# Tuning a minibinder against a DUF1844 protein

The target is a DUF1844 domain-containing protein from Actinomycetota. Its binding site is mostly helical, with a nonpolar middle bordered by polar side chains and an acidic loop.

Target sequence: MSGTSSDEARDIAEVPAVEVINTVAVHLLSAAAVKCGLADDPESQLDLDEARKLINALAGLVTASAPELGDHHARALRDGLRTVQLAFREASHFPDEPGKGPGEKWTGPVN

Starting minibinder, 77 residues: ERGEREREREREEREERERERLLAIASTIIRLFLPPPHSIPSAEALARIYPTYFPYHERFRRKLLRVVREVERERER

Here is the predicted structure of the unmutated complex.
């Protein structure tokens, strides 16, 4: 029971579901931002195929989770999602048609 | 020389958009983990959030903090 060098991370059993969802959403958001070229080394990190996967996953998560998150958190996540959708479009040499970009089957065209 | 000014303007516009997007992302992260009065990005708030929740985001964390600190300095002038 005792005697192991502990990493004092919280037990997942003690983490509220909304916090778990928000944490996962930020992982997706941050990775998508990096793959869209928003990090310090965009030339080596830009990868729009990967960004599309991450943005699609984030959009689905936000859409499915919004009723459970409440208005404050859902609005924050939608703002973040829009931000990476716009960054994706700007990074694309051949942008998708409106409504066809990543996440847009959930959000509609991004403006 | 005319072409050089246009390319410089385009670069400045891209940098401004990048900065705005990074601030929006920072705002999203803060709004998800702190109460509503913390909707304005601050370096202190991000620094508290990142070690607890996102230890593997080293480069992106540093990028966000740099941008937010830069804006904080501009606001204090």
């Amino acid at each position: 029971m005792s005697g192991t060098s502990s990493d004092e991370a919280r037990d997942i059993a003690e983490v509220p579901a909304v916090e778990v969802i928000n944490t996962v959403a930020v992982h997706l958001l941050s990775a998508a931002a990096v793959k869209c070229g928003l990090a310090d080394d965009p030339e080596s990190q830009l990868d729009l195929d990967e960004a599309r996967k991450l943005i699609n996953a984030l959009a689905g998560l936000v859409t499915a989770s919004a009723p459970e998150l409440g208005d404050h958190h859902a609005r924050a996540l939608r703002d973040g999602l829009r931000t990476v959708q716009l960054a994706f479009r700007e990074a694309s040499h051949f942008p998708d048609e409106p409504g066809k970009g990543p996440g847009e089957k959930w959000t509609g065209p991004v403006n | 020389e005319r072409g050089e000014r246009e390319r410089e303007r385009e670069r400045e516009e891209r940098e401004e958009r990048e900065r705005e997007r990074l601030l929006a992302i920072a705002s999203t992260i803060i709004r998800l983990f702190l109460p509503p009065p913390h909707s304005i990005p601050s370096a202190e708030a991000l620094a508290r959030i990142y070690p607890t929740y996102f230890p593997y985001h080293e480069r992106f964390r540093r990028k966000l903090l740099r941008v937010v600190r830069e804006v904080e300095r501009e606001r204090e002038r």

All structures and binding changes here are computed predictions, not measurements.

At the start, the binder's first helix lays I25, T28, I29, L32 and F33 across a target surface that includes N22, T23, V26, L29, A76, L77, G80 and T83. Binder F54 and F60 extend the coverage toward target H27, S30, A33 and V34, while basic binder residues pair with target D40, D79 and E90. Each variant is made from the running best and compared with it.

## E18D + P36E + K63R

Binder E18, in helix 1, grazes the target's G37 to A39 loop. Binder P36, in a loop, rests on target H72, and K63 in helix 3 forms a salt bridge with target D40. Predicted binding under these swaps is preserved, and the starting design remains the running best.

Binder R63 keeps the salt bridge and adds a hydrogen bond to the backbone of target L38. Binder D18 touches that leucine but sits near the like charge of target E90, while binder E36 and A24 lose contact. Small gains and losses may cancel.

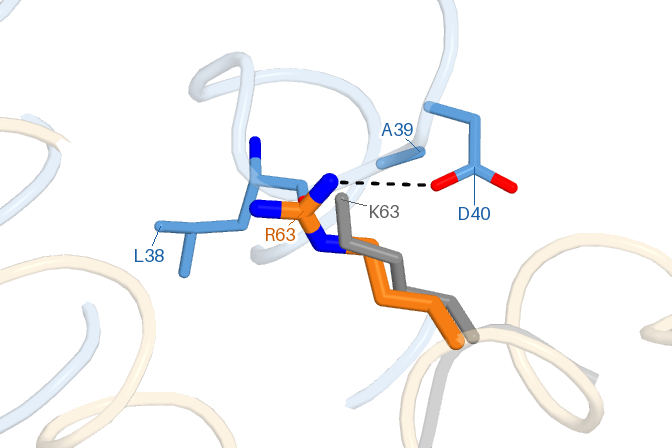
Binder K63R beside target L38, A39 and D40, with the old side chain gray, the new one orange and target residues blue. Throughout, dashed lines are the polar contacts of just the one model drawn; the text counts only contacts that most of the models share.

## R14E + E18R + R21K + L34I

In helix 1, binder R21 lies against target L38, T83, L86 and A87 and pairs with E90. Binder R14, E18 and L34 only brush the target, at E90, the G37 to A39 loop and H72 respectively. The predicted outcome is no real change in binding, so the swaps are dropped.

Binder K21 reproduces the arginine's contacts, suggesting that either long, positive side chain fits. Binder R18 touches target L38 and hydrogen-bonds to the G37 backbone, without a net benefit for the variant.

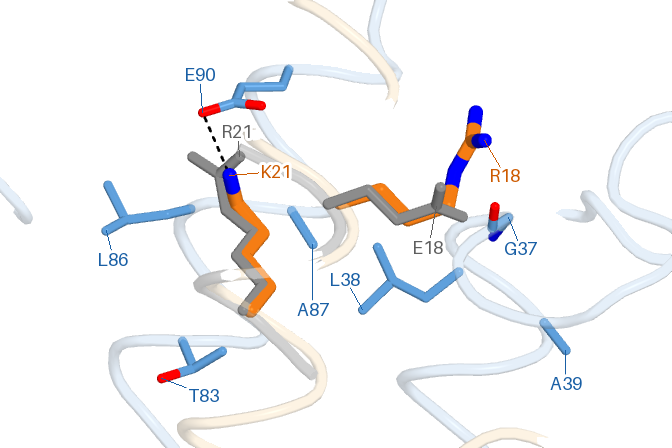
Binder R21K and E18R with target G37, L38, A39, T83, L86, A87 and E90.

## F60K

Binder F60, in helix 3, covers target S30, A33 and V34. The computed verdict on F60K is a large loss, and the phenylalanine stays.

The variant cannot be placed reliably on the target, so its contacts are unknown. This patch of small, mostly nonpolar side chains probably suits a broad aromatic ring, whereas lysine would cover it poorly and bring a charge that is costly to bury.

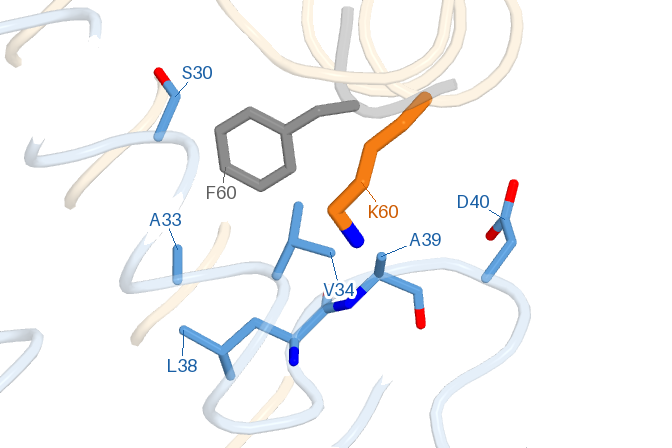
Binder F60K, laid onto the earlier design's pose, near target S30, A33, V34 and L38 to D40.

## V71A

Binder V71 sits late in helix 3 and has no lasting target contact. Incorporating V71A is not expected to alter affinity, and the running best is unchanged.

Alanine makes no contact either, so trimming this side chain apparently removes nothing the interface uses.

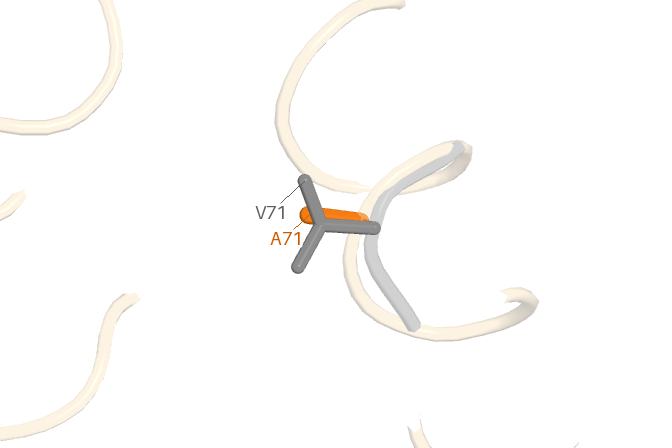
Binder V71A, with no target residue close enough to draw.

## L65V

Binder L65, also in helix 3, does not engage the target. Modelled binding under L65V is preserved, and the swap is set aside.

Valine also stays clear of the target. It generally favors helices less than leucine does, but any such cost seems too small to matter here.

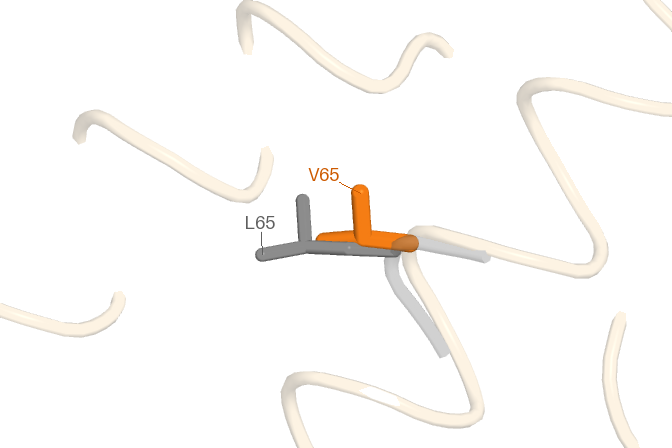
Binder L65V, with no target residue within drawing range.

## I40V + S42N + P51D + E58K

Binder I40, S42 and E58 lie in loops and P51 lies in helix 2, none in steady contact with the target. The predicted outcome is a gain in binding, and this variant becomes the running best.

The new residues also stay off the target, though binder R62 gains a salt bridge with target D40. Replacing proline may relax helix 2, and E58K may make the binder's charge better suited to the acidic target loop. These are inferences, and no single swap can take the credit.

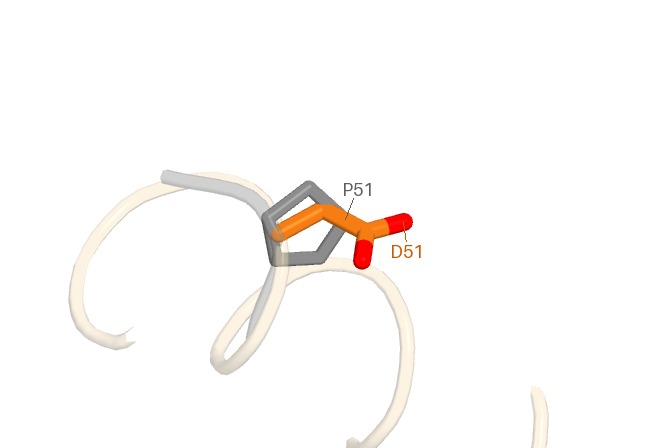
Binder P51D, with no target residue near enough to show.

## L32M + P36M + F54E + H57T

Binder L32, in helix 1, nestles among target N22, H73, A76 and L77. In the binder's loops, P36 meets target H72, F54 covers target T23, V26 and H27, and H57 hydrogen-bonds to target H27. The computed verdict is a large loss, and nothing is carried forward.

Binder M32 reaches target V26 but no longer lies against A76, while binder M36 and T57 make little or no contact. Binder E54 hydrogen-bonds to target H27 but leaves T23. A carboxylate beside the target's nonpolar V26 is a plausible cost, although the swaps cannot be separated.

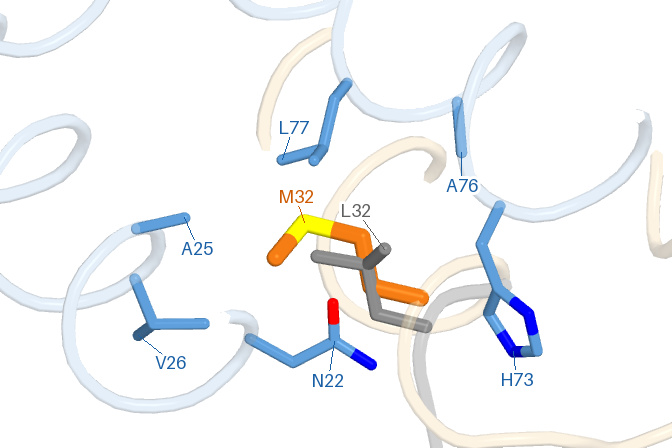
Binder L32M among target N22, A25, V26, H73, A76 and L77.

## E16R

Binder E16, in helix 1, has no steady partner on the target. Incorporating E16R is predicted to leave affinity unaltered, so glutamate stays.

Arginine finds no partner either. Binder R17 and R21 lose packing against target E90 and A87 respectively, which suggests those contacts matter little.

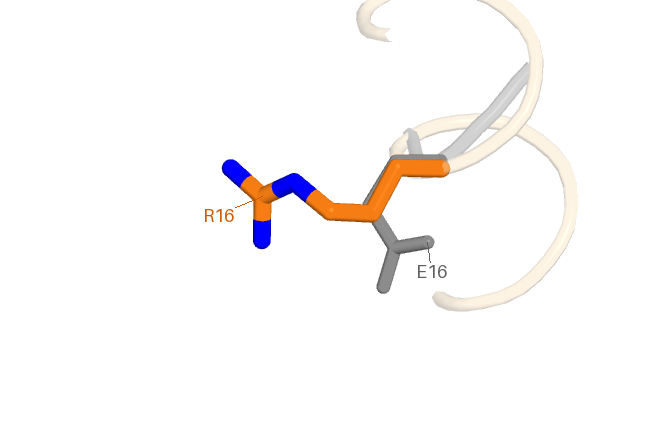
Binder E16R, with no target residue close enough to draw.

## G3S + E18K + P41L

Binder G3 and P41 are loop residues without target contacts, while E18 now leans on target L38. Predicted binding under these swaps is improved, and all three join the running best.

Binder K18 still meets target L38. Binder L22 now touches it too, and K63 settles against target D40, while some packing on target A76, A87 and E90 is lost. Lysine may suit the acidic surroundings better than glutamate, but the earlier variant containing E18R was neutral. Charge alone is therefore an incomplete explanation, and the loop swaps may contribute indirectly.

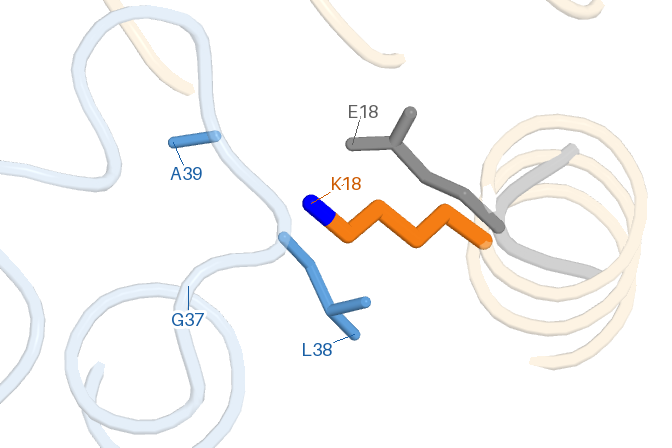
Binder E18K beside target G37, L38 and A39.

## L22Y + I29F + F33M

These swaps all fall in binder helix 1, where L22 touches target L38, I29 touches target V26, and F33 covers target N22 and T23. The predicted outcome is a large loss of binding, and the running best stands.

Binder Y22 adds hydrogen bonds to the backbone of target L38 and A39. Binder F29 spreads over target V26, L29 and S30, and M33 trades target T23 for V26. Added contacts need not mean a better fit: the larger ring may crowd the interface, or methionine may be a poor substitute for a flat aromatic face.

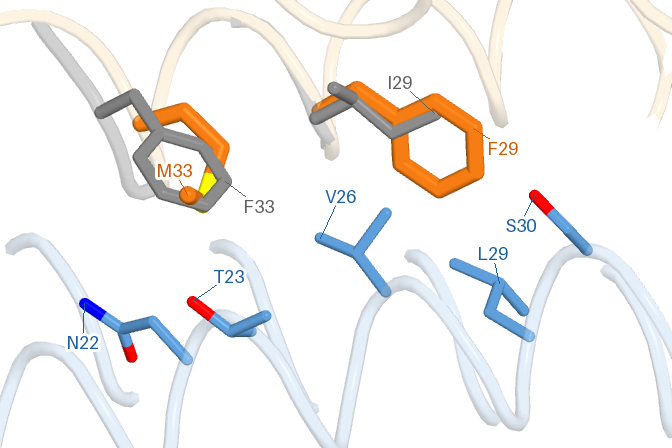
Binder F33M and I29F with target N22, T23, V26, L29 and S30.

## E16R on the updated running best

Binder E16 still makes no target contact, but its helix now carries K18. The computed verdict on E16R in this setting is neutral, and it is not kept.

Binder R16 again stays off the target. Tolerance of a charge reversal in both backgrounds suggests that this position has little role in binding.

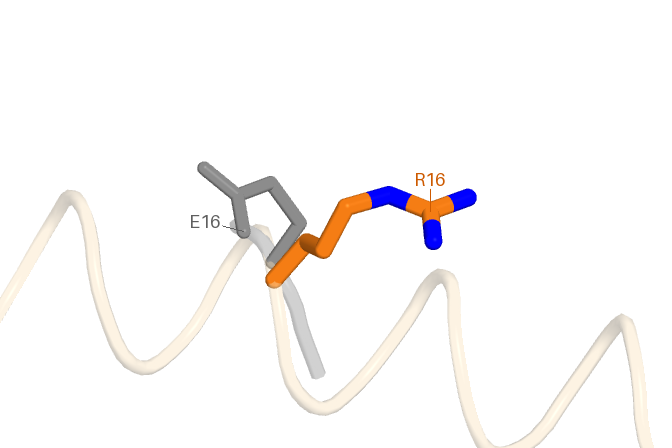
Binder E16R, with no target residue within drawing range.

## Y50L

Binder Y50, in helix 2, only skims target S30. Incorporating Y50L is predicted to boost affinity, and the variant becomes the running best.

Leucine itself makes no steady contact. However, binder H57 moves its hydrogen bond and packing from target H27 to S30, and binder L32 closes against target H73, while binder K63 loses packing on target D40. Removing the bulky tyrosine may give its neighbors room to settle, an indirect benefit that belongs to this swap alone.

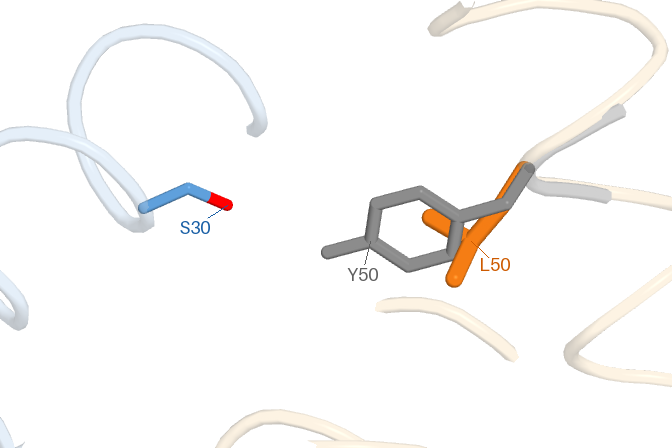
Binder Y50L near target S30.

## K18M + I29Q + L32T + F33H

Along helix 1, binder K18 touches target L38, I29 meets target V26, and F33 covers target N22 and T23. Binder L32 fills the space among target N22, H73, A76 and L77. Predicted binding under these swaps is severely impaired, and they are discarded.

No dependable bound arrangement emerges. A likely cause is that the central hydrophobic side chains become polar together, weakening the drive to bury this face of the helix.

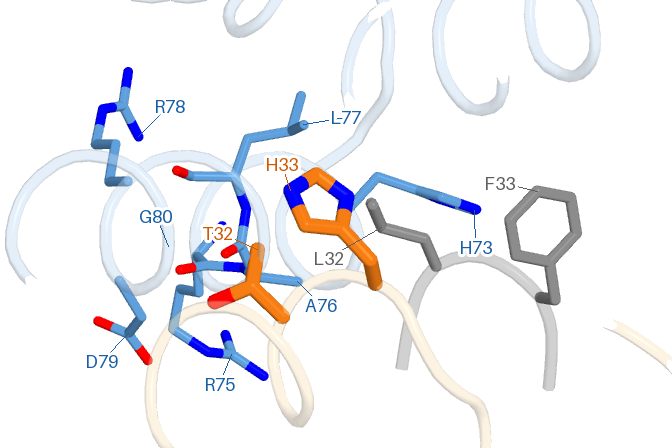
Binder L32T and F33H, laid onto the earlier design's pose, near target H73 and R75 to G80.

## I29K + R31I + R59K + R62V

Binder I29 sits on target V26, while R31 lies along target H72 and A76 and pairs with D79. In helix 3, binder R59 grazes target D41 and Q45, and R62 currently has no steady contact. The predicted outcome is a large loss of binding, so the running best holds.

This variant also has no trustworthy placement. I29K would put a charge against a valine and R31I would remove a salt bridge, so either or both could be responsible.

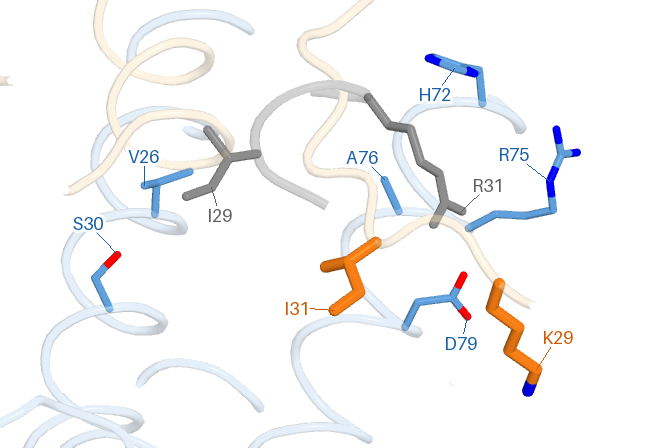
Binder R31I and I29K, laid onto the earlier design's pose, with target V26, S30, H72, R75, A76 and D79.

## R17N + L32Q + K63I

Binder R17 and K63 form salt bridges with target E90 and D40 respectively, and L32 occupies its niche beside target A76 and L77. The computed verdict is a loss, and the swaps are not kept.

Both positions lose their salt bridges, although binder R62 picks up target D40. Binder Q32 hydrogen-bonds to the backbone of target H73 but leaves A76, and binder F33 comes away from target N22 and T23. Both the lost charge pairs and a polar amide in the leucine's niche may contribute.

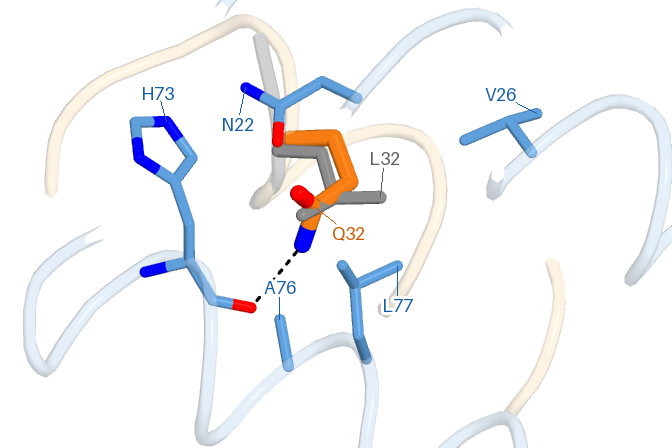
Binder L32Q among target N22, V26, H73, A76 and L77.

## F33L

Binder F33 ends helix 1 with its ring against target N22 and T23. Incorporating F33L is predicted to reduce affinity sharply, so phenylalanine stays.

Leucine reaches only target T23. Nearby, binder L32 and L34 lose their backbone hydrogen bonds to target H73 and H72 respectively. Hydrophobicity alone seems insufficient here: the ring's size and shape probably help seat the end of the helix.

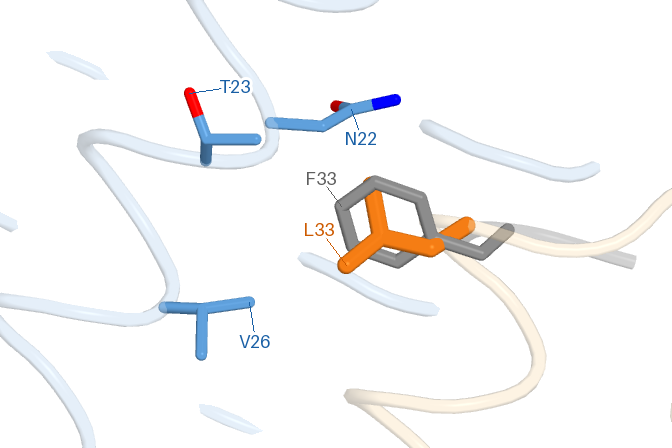
Binder F33L beside target N22, T23 and V26.

## P36M + Y53F + F54Y

Binder P36 rests on target H72, Y53 in helix 2 touches target E19 and T23, and F54 covers target T23, V26 and H27. Modelled binding under these swaps is severely impaired, and the running best is retained.

Binder F53 takes over the patch that F54 occupied, Y54 loses steady contact, and M36 only grazes target H72. The patch may prefer a ring without a hydroxyl, shifting the binder to supply one. However, P36M is present in both variants that alter F54, so its share of the loss is unresolved.

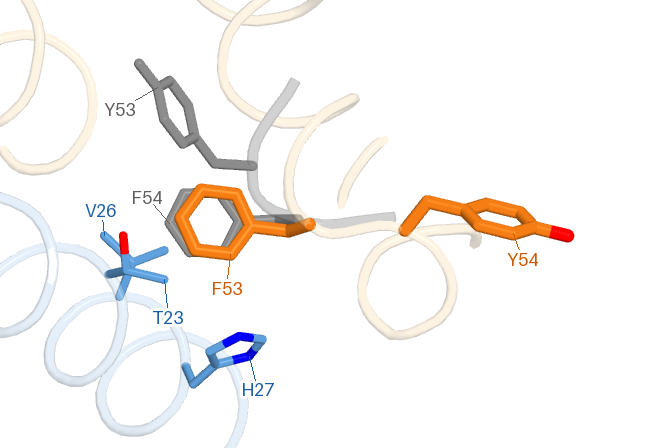
Binder Y53F and F54Y with target T23, V26 and H27, the old binder laid onto the new pose.

## What this target wants from a binder

The best design overall carries G3S + E18K + I40V + P41L + S42N + Y50L + P51D + E58K. Its predicted binding is far better than that of the start, and its interface is modelled with confidence.

Final sequence: ERSEREREREREEREERKRERLLAIASTIIRLFLPPPHSVLNAEALARILDTYFPYHKRFRRKLLRVVREVERERER

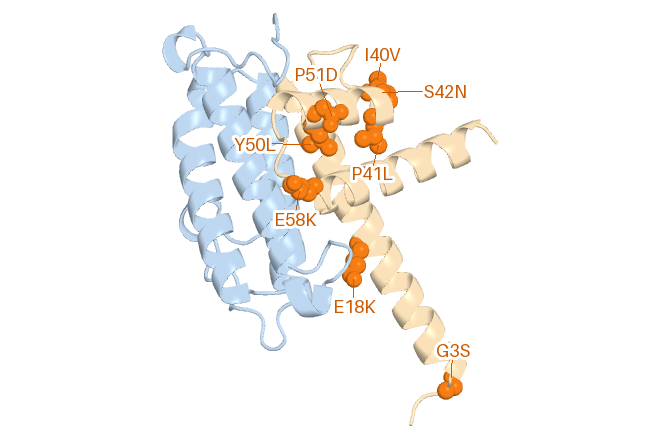
The whole final complex, with the target pale blue, the binder pale orange and side chains that differ from the start as orange spheres.

The predictions favor a closely fitted hydrophobic center. The clearest evidence is for binder F33 over target N22 and T23, and binder F60 over target S30, A33 and V34, since a single swap at either brings a large predicted loss. Combined swaps also support keeping binder I29 on target V26, L32 beside target A76 and L77, F54 across target T23, V26 and H27, and perhaps P36 near target H72. Binder I25 and T28 share this face but are untested.

Around that center, the modelled interface pairs positive binder residues with target acids: R17 and R21 with E90, R31 with D79, and K63 and R66 with D40. Lysine and arginine both appear acceptable at binder positions 21 and 63.

The predicted gains come from swaps at or beyond the edge of the interface, most clearly leucine for tyrosine at binder position 50. The predictions therefore favor adjusting the periphery while keeping the salt bridges, and avoiding charged, polar or differently shaped replacements in the hydrophobic center.